The target was a toxin from Corynebacterium, possibly a single domain of it.

Target sequence: MFGDVERFSVMMGCMIRLLPSALRHGIEKSDILQAWNRPIASFTERDDPLKVIRLGFDSHARLLEVGGEIYSDGQQKIFHAMVARRVYTERIGWR

Starting nanobody, numbered sequentially along the chain: QLQLQESGPGLVKPSETLSLTCTVSGGSVSSRDYDWGWIRQPPGKGLEWIGHILYSGRTYYNPSLENRVTISVDTSKNQFSLKLSSVTAADTAVYYCARLSYYGGGGSFFDYRGQGTLVTVSS

A model of the two together, with the target as the first chain:
Amino acid sequence: MFGDVERFSVMMGCMIRLLPSALRHGIEKSDILQAWNRPIASFTERDDPLKVIRLGFDSHARLLEVGGEIYSDGQQKIFHAMVARRVYTERIGWR
Amino acid sequence: QLQLQESGPGLVKPSETLSLTCTVSGGSVSSRDYDWGWIRQPPGKGLEWIGHILYSGRTYYNPSLENRVTISVDTSKNQFSLKLSSVTAADTAVYYCARLSYYGGGGSFFDYRGQGTLVTVSS
């Protein structure tokens, strides 16, 4: 899986890369990007680089958890996406 | 058979309040098993979660809609409602009322929704 990443242009010219690990759970690329770009919640897991989990709904009305890193030069890598696990919905007070 | 039906005006003027009601049949809005909410789809865009209300009355709203959203329940009529204040053209969308279900072990999903109602914000 070497070098097998996709690049997307985002608003303001920043680049988002979807790593192969983000596709492992079968979430469509467009759904991953929708959830990443329209989050309803965000959790910081680490600084430097900024590592976050974002929660967002996809086009199938599923709540996704999407994990990514945001670098100081504005590059972003998405390394994880799946239907949101209970640990994250509990953090926002849902069931 | 659970059914959800949206009702309300299809045309709303800018700066006014969009008001919709969802009538639930074949189920109860007071059920402890489910939450009830609103989603919308602007023309040419993906679905957007507006918010939902728990059986306890607690509400959760999309941060991008600021404090413009109110969701409430009328258990005597088996209905829940949406008010979205200070609307602009950006609020033009198909609005769906929906039931929020939770998977065992995790996961959240609007599994039943109404047919949707187009609300146009226009002078």

The structures and binding effects described here, however plausible, were computed rather than measured.

## Mutant 1: Tyr102→Leu

With Tyr102→Leu, binding was expected to fall far below that of the running best, the starting nanobody. In the binder's CDR3 loop, Tyr102 had rested against target Trp94 and Arg95; the mutant could not be placed reliably on the target. Leucine probably made a poor substitute for a flat ring beside the indole and guanidinium groups.

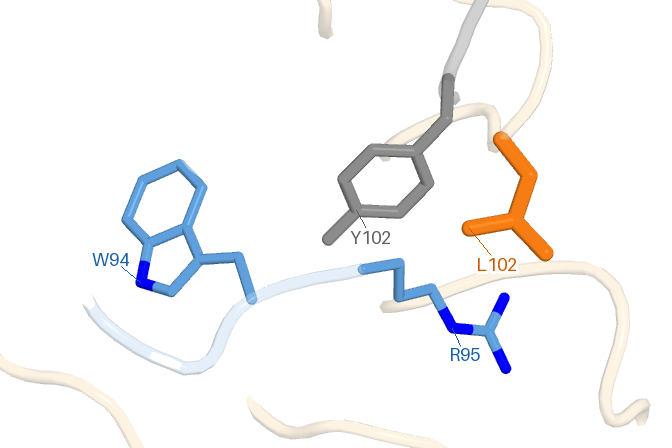
Tyr102→Leu overlaid on the earlier pose, with the old side chain gray, the new one orange, and target Trp94 and Arg95 blue. In every panel, a dashed line is a polar contact in that particular model; the discussion ignores those that don't recur across predictions.

## Mutant 2: Tyr55→Phe + Tyr102→Phe

For Tyr55→Phe + Tyr102→Phe, the prediction was reduced binding. Binder Tyr55, in CDR2, had only grazed target Arg95, whereas Tyr102 had lain against it and Trp94. Both rings survived, yet no dependable complex emerged. At least one hydroxyl seemed to matter, but the pair could not show which.

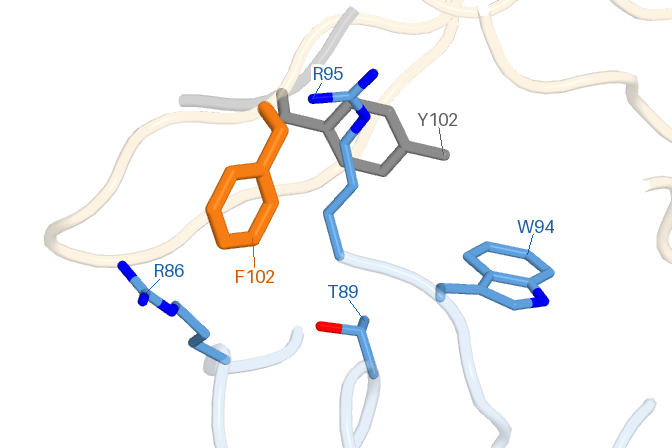
Tyr102→Phe with target Arg86, Thr89, Trp94 and Arg95.

## Mutant 3: Asp33→Glu

The Asp33→Glu mutant seemed, in the model, to bind about as strongly as the running best. This CDR1 residue just brushed target Arg95 before and after, so lengthening it while preserving its charge apparently changed little. Asp33 was retained.

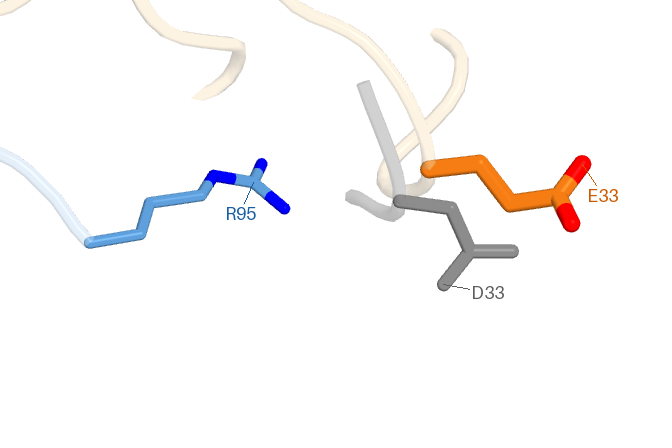
Asp33→Glu with target Arg95.

## Mutant 4: Tyr102→Leu + Phe109→Tyr

Once Tyr102→Leu + Phe109→Tyr was introduced, binding was expected to drop sharply relative to the running best. Binder Phe109, in CDR3, had leaned on target Arg62, and Tyr102 on target Trp94 and Arg95; the new contacts were uncertain. Since Tyr102→Leu alone had been very costly, the result said little about position 109.

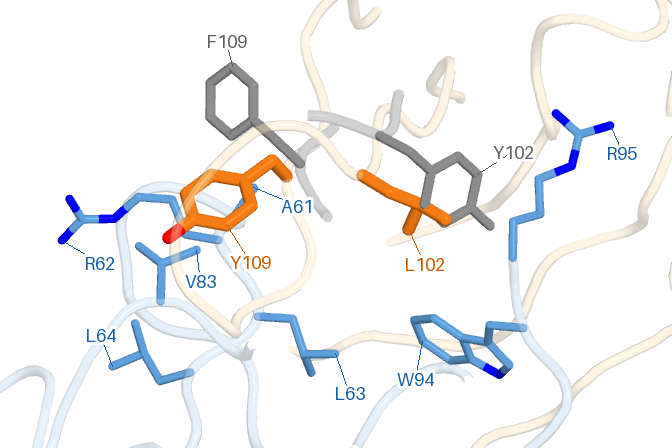
Tyr102→Leu + Phe109→Tyr overlaid on the earlier pose, with target residues including Arg62, Trp94 and Arg95.

## Mutant 5: Phe110→Tyr

The prediction for Phe110→Tyr was greatly reduced binding. In CDR3, Phe110 had nestled against target Phe57 and Ala61 and shared a backbone hydrogen bond with the latter. The mutant had no convincing docked arrangement. Burying a hydroxyl without a partner is costly, which may explain why tyrosine did not suit this nonpolar patch.

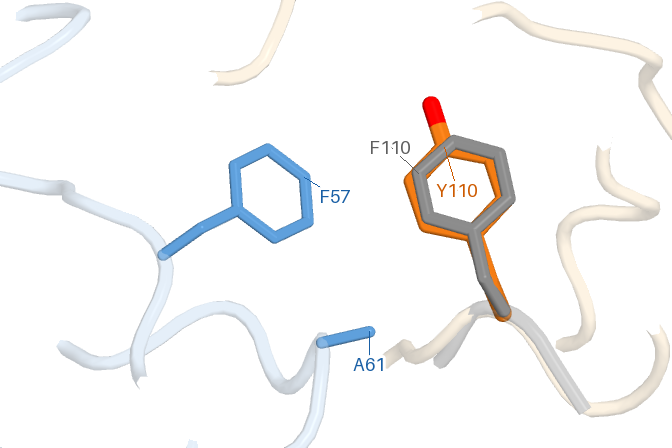
Phe110→Tyr with target Phe57 and Ala61.

## Mutant 6: Tyr60→Ile

As modelled, Tyr60→Ile appeared to bind less strongly than the running best. Tyr60, in CDR2, had covered target Gly93 and Trp94 and hydrogen-bonded to the Gly93 backbone. Isoleucine removed both ring and hydroxyl, leaving the binder's placement unresolved. Either loss, or its branched shape, could have been responsible.

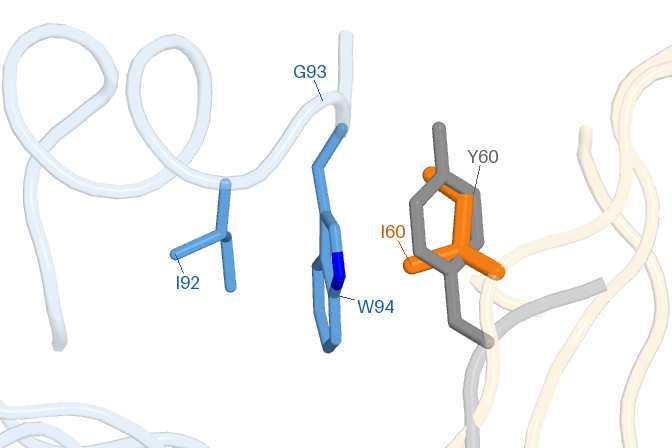
Tyr60→Ile with target Ile92, Gly93 and Trp94.

## Mutant 7: Phe109→Met

With Phe109→Met, binding was expected to increase over the running best. Phenylalanine had contacted target Arg62, and methionine reached target Ala61 as well. Its slender, flexible chain probably followed this surface better than a rigid ring could. This mutant became the running best.

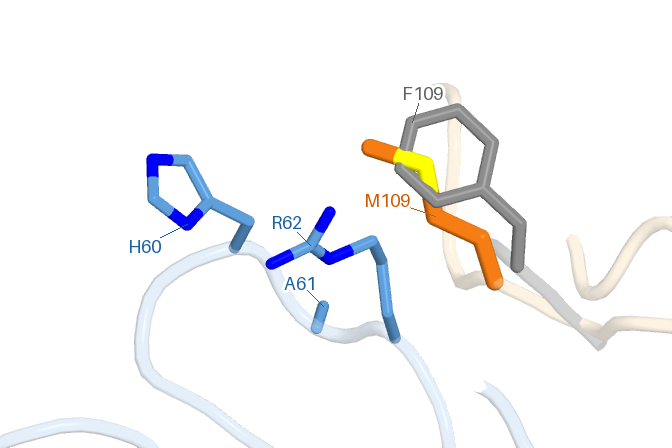
Phe109→Met with target His60, Ala61 and Arg62.

## Mutant 8: Asp35→Ser

For Asp35→Ser, the computed result was far weaker binding than the running best. Asp35, in CDR1, had formed a salt bridge with target Arg95. Short, neutral serine could not supply that charge pairing, and no reliable complex was found, suggesting that the bridge was an anchor.

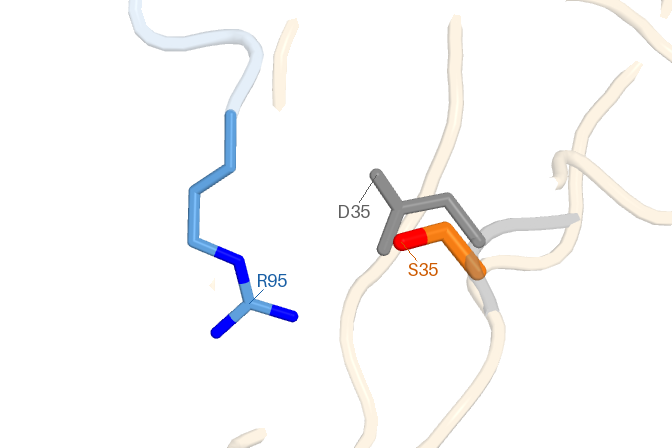
Asp35→Ser with target Arg95.

## Mutant 9: Tyr102→Gln + Phe110→Ile

Tyr102→Gln + Phe110→Ile seemed, by prediction, to bind much less strongly than the running best. The binder lost one ring facing target Trp94 and Arg95 and another facing target Phe57 and Ala61, and its position became uncertain. Losing broad aromatic surfaces was a plausible cause, though neither mutation was isolated.

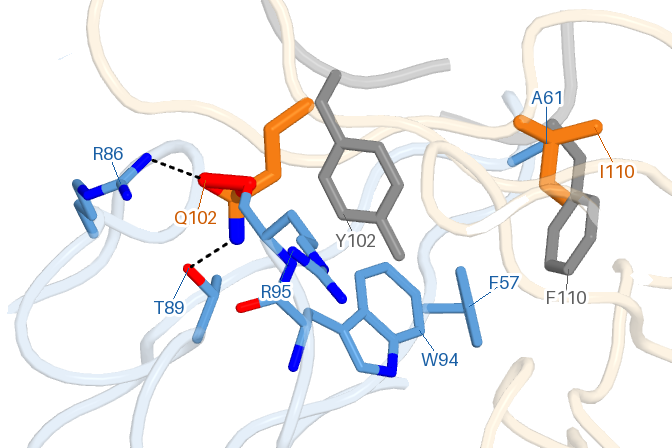
Tyr102→Gln + Phe110→Ile with target residues including Phe57, Ala61, Trp94 and Arg95.

## Mutant 10: Asp35→Phe + Met109→Tyr

Once Asp35→Phe + Met109→Tyr was made, binding was expected to decrease steeply from the running best. The pair removed the charge that met target Arg95 and replaced the methionine lying against target Ala61 and Arg62. No trustworthy structure resulted. The missing salt bridge might have sufficed, as with serine, but tyrosine could also have contributed.

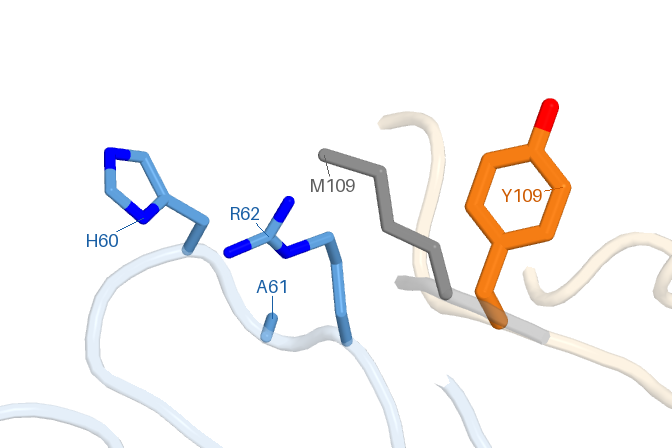
Met109→Tyr overlaid on the earlier pose, with target His60, Ala61 and Arg62.

## Mutant 11: Tyr60→Phe + Ser108→Ile

For Tyr60→Phe + Ser108→Ile, the prediction was enhanced binding. Binder Phe60 gave up the hydrogen bond to target Gly93 but still covered Gly93 and Trp94, hinting that the ring was what Ile60 had lacked. In CDR3, Ile108 kept serine's backbone hydrogen bond with target Leu63 and added packing against Leu63, Ala84 and Thr89. Elsewhere, binder Tyr102 gained contact with target Arg86, while binder Gly107 lost its backbone bond with target Ala84.

The added nonpolar packing was a plausible source of the gain, but neither mutation was tried alone. Both joined Met109 in the new running best.

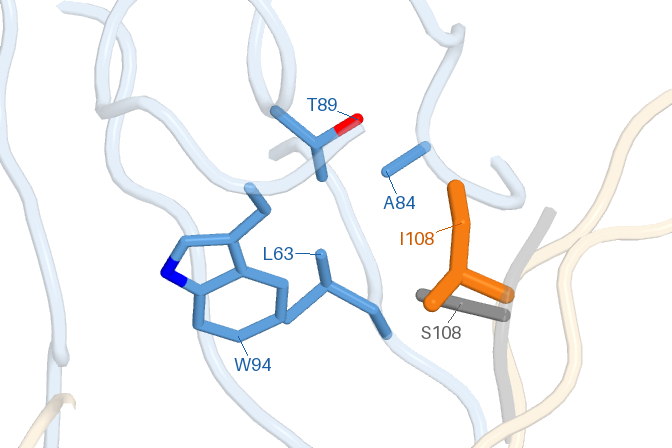
Ser108→Ile with target Leu63, Ala84, Thr89 and Trp94.

## Mutant 12: Met109→Tyr

In the model, Met109→Tyr appeared to bind far less strongly than the running best. Methionine had rested on target Arg62, whereas tyrosine found no consistent partner. Binder Gly46, Leu100 and Tyr102 lost contacts with target Arg38, Trp94 and Arg86, respectively. Binder Tyr103 and Ile108 gained contacts with target Val83 and Trp94, so the ring may have pushed the interface into a poorer arrangement.

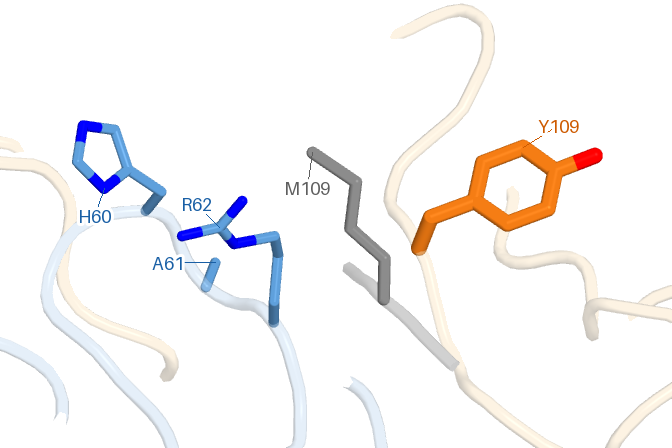
Met109→Tyr with target His60, Ala61 and Arg62.

## Mutant 13: Ile108→Phe

With Ile108→Phe, binding was expected to sink far below the running best. The backbone bond to target Leu63 and contact with Thr89 persisted, but the side chain left Leu63 and Ala84 for target Trp94. Binder Leu100 and Tyr102 both lost that tryptophan, suggesting that the larger ring crowded them out.

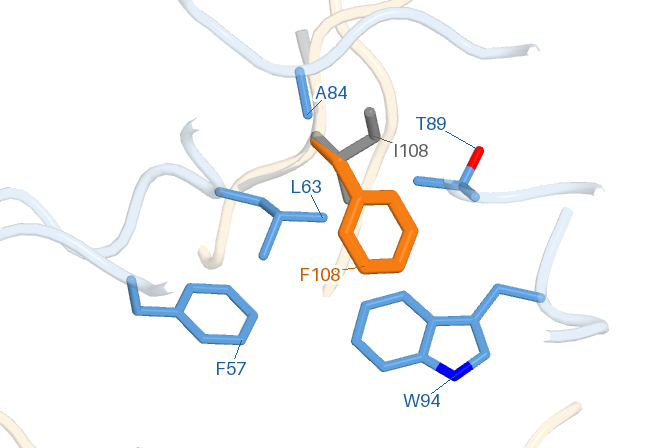
Ile108→Phe with target Phe57, Leu63, Ala84, Thr89 and Trp94.

## Mutant 14: Met109→Phe

The prediction for Met109→Phe was a large reduction in binding. The restored phenylalanine lost methionine's contact with target Arg62 and merely skimmed Ala61. Binder Leu47 and Ile108 picked up target His60 and Trp94, but binder Gly46, Leu100 and Tyr102 suffered the same losses as with Tyr109. This implicated the ring itself rather than tyrosine's hydroxyl.

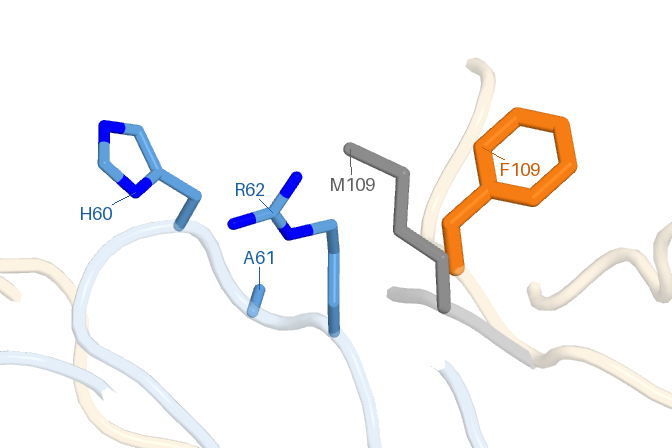
Met109→Phe with target His60, Ala61 and Arg62.

## Mutant 15: Leu100→Tyr

Leu100→Tyr seemed, as computed, to bind much more weakly than the running best. In CDR3, leucine had bridged target Phe57 and Trp94; tyrosine scarcely reached Phe57. In the binder's framework, Gly46 and Leu47 lost hydrogen bonds to target Arg38 and Gln34, and Leu47 instead engaged the target's Ser59 backbone and His60. Binder Tyr102 traded target Arg86 for Thr89. The bulkier residue probably changed how the nanobody sat.

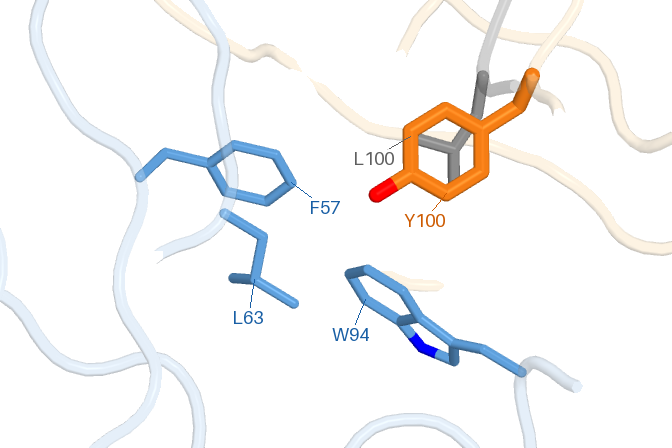
Leu100→Tyr with target Phe57, Leu63 and Trp94.

## Mutant 16: Tyr102→Phe

With Tyr102→Phe alone, binding was expected to decrease relative to the running best. The ring stayed against target Trp94 and Arg95 but exchanged Arg86 for Thr89, and binder Gly46 lost its hydrogen bond to target Arg38. The hydroxyl may have favored the position beside Arg86, although no hydrogen bond was seen there. The penalty was milder than leucine's earlier one, consistent with the ring also mattering.

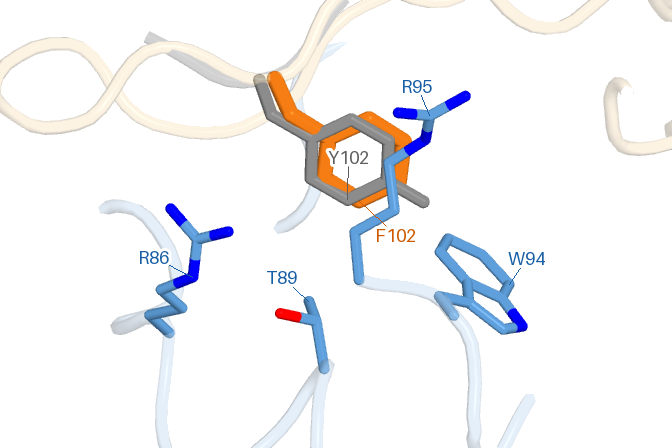
Tyr102→Phe with target Arg86, Thr89, Trp94 and Arg95.

## Mutant 17: Leu100→Ile

For Leu100→Ile, the prediction was sharply reduced binding. Unlike leucine, isoleucine held on to neither target Phe57 nor Trp94. Binder Ile108 gained contact with Trp94, but binder Tyr102 lost both it and target Arg86, and binder Gly46 again parted from target Arg38. Because these side chains are isomers, branching nearer the backbone, rather than size, was the likely problem.

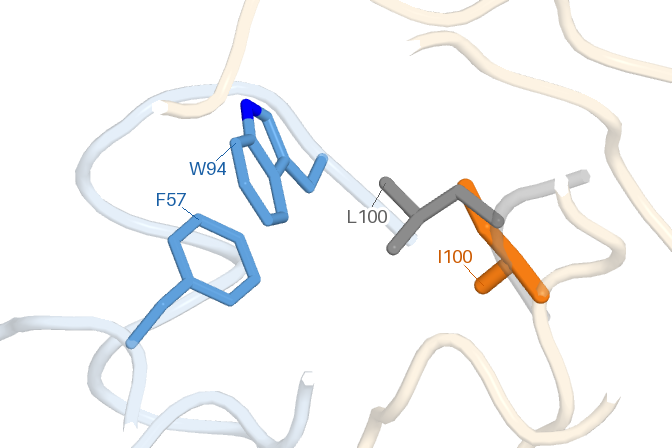
Leu100→Ile with target Phe57 and Trp94.

## Mutant 18: Tyr55→Phe

The modelled Tyr55→Phe mutant appeared to bind about as strongly as the running best. Tyrosine had by now settled against target Arg95, while phenylalanine touched it only lightly. This hydroxyl seemed dispensable, pointing to position 102 as the likelier cause of the loss in mutant 2. Tyr55 was retained.

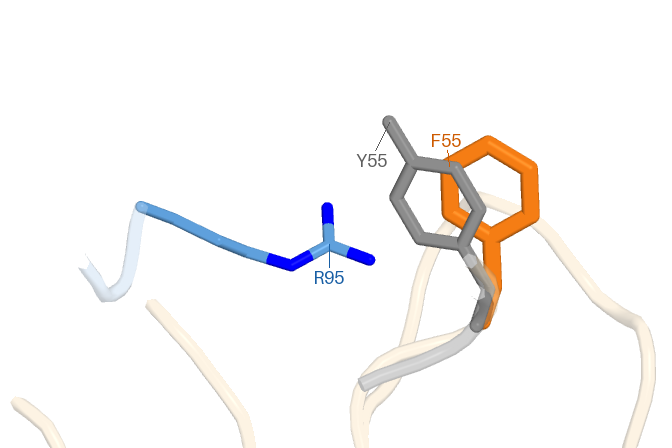
Tyr55→Phe with target Arg95.

## The final design and the target's preferences

The overall best was mutant 11, carrying Tyr60→Phe + Ser108→Ile + Phe109→Met. It was predicted, with a confidently modelled interface, to bind far better than the starting nanobody.

Final sequence: QLQLQESGPGLVKPSETLSLTCTVSGGSVSSRDYDWGWIRQPPGKGLEWIGHILYSGRTFYNPSLENRVTISVDTSKNQFSLKLSSVTAADTAVYYCARLSYYGGGGIMFDYRGQGTLVTVSS

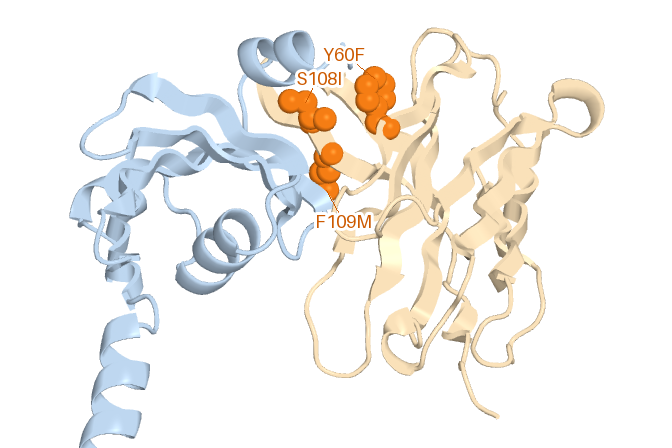
The final complex, with the target pale blue, the binder pale orange, and side chains differing from the start as orange spheres.

Around target Trp94 and Arg95, the predictions favored a negatively charged Asp35, a tyrosine at 102 and an aromatic ring at 60 in the binder. Near target Phe57, they favored nonpolar residues of particular shape, Leu100 and Phe110. Along target Ala61 to Leu63, where binder positions 108 and 110 made backbone hydrogen bonds, they favored a flexible Met109 and a medium-sized, nonpolar Ile108, the latter introduced alongside Phe60. Binder Leu47, Trp49 and His52 also lined the interface but were never varied, while positions 33 and 55 tolerated conservative changes.

The predictions argued against removing the charge at 35, stripping the ring or hydroxyl from 102, adding a hydroxyl at 110, placing isoleucine at 60 or 100, and putting aromatic rings at 100, 108 or 109.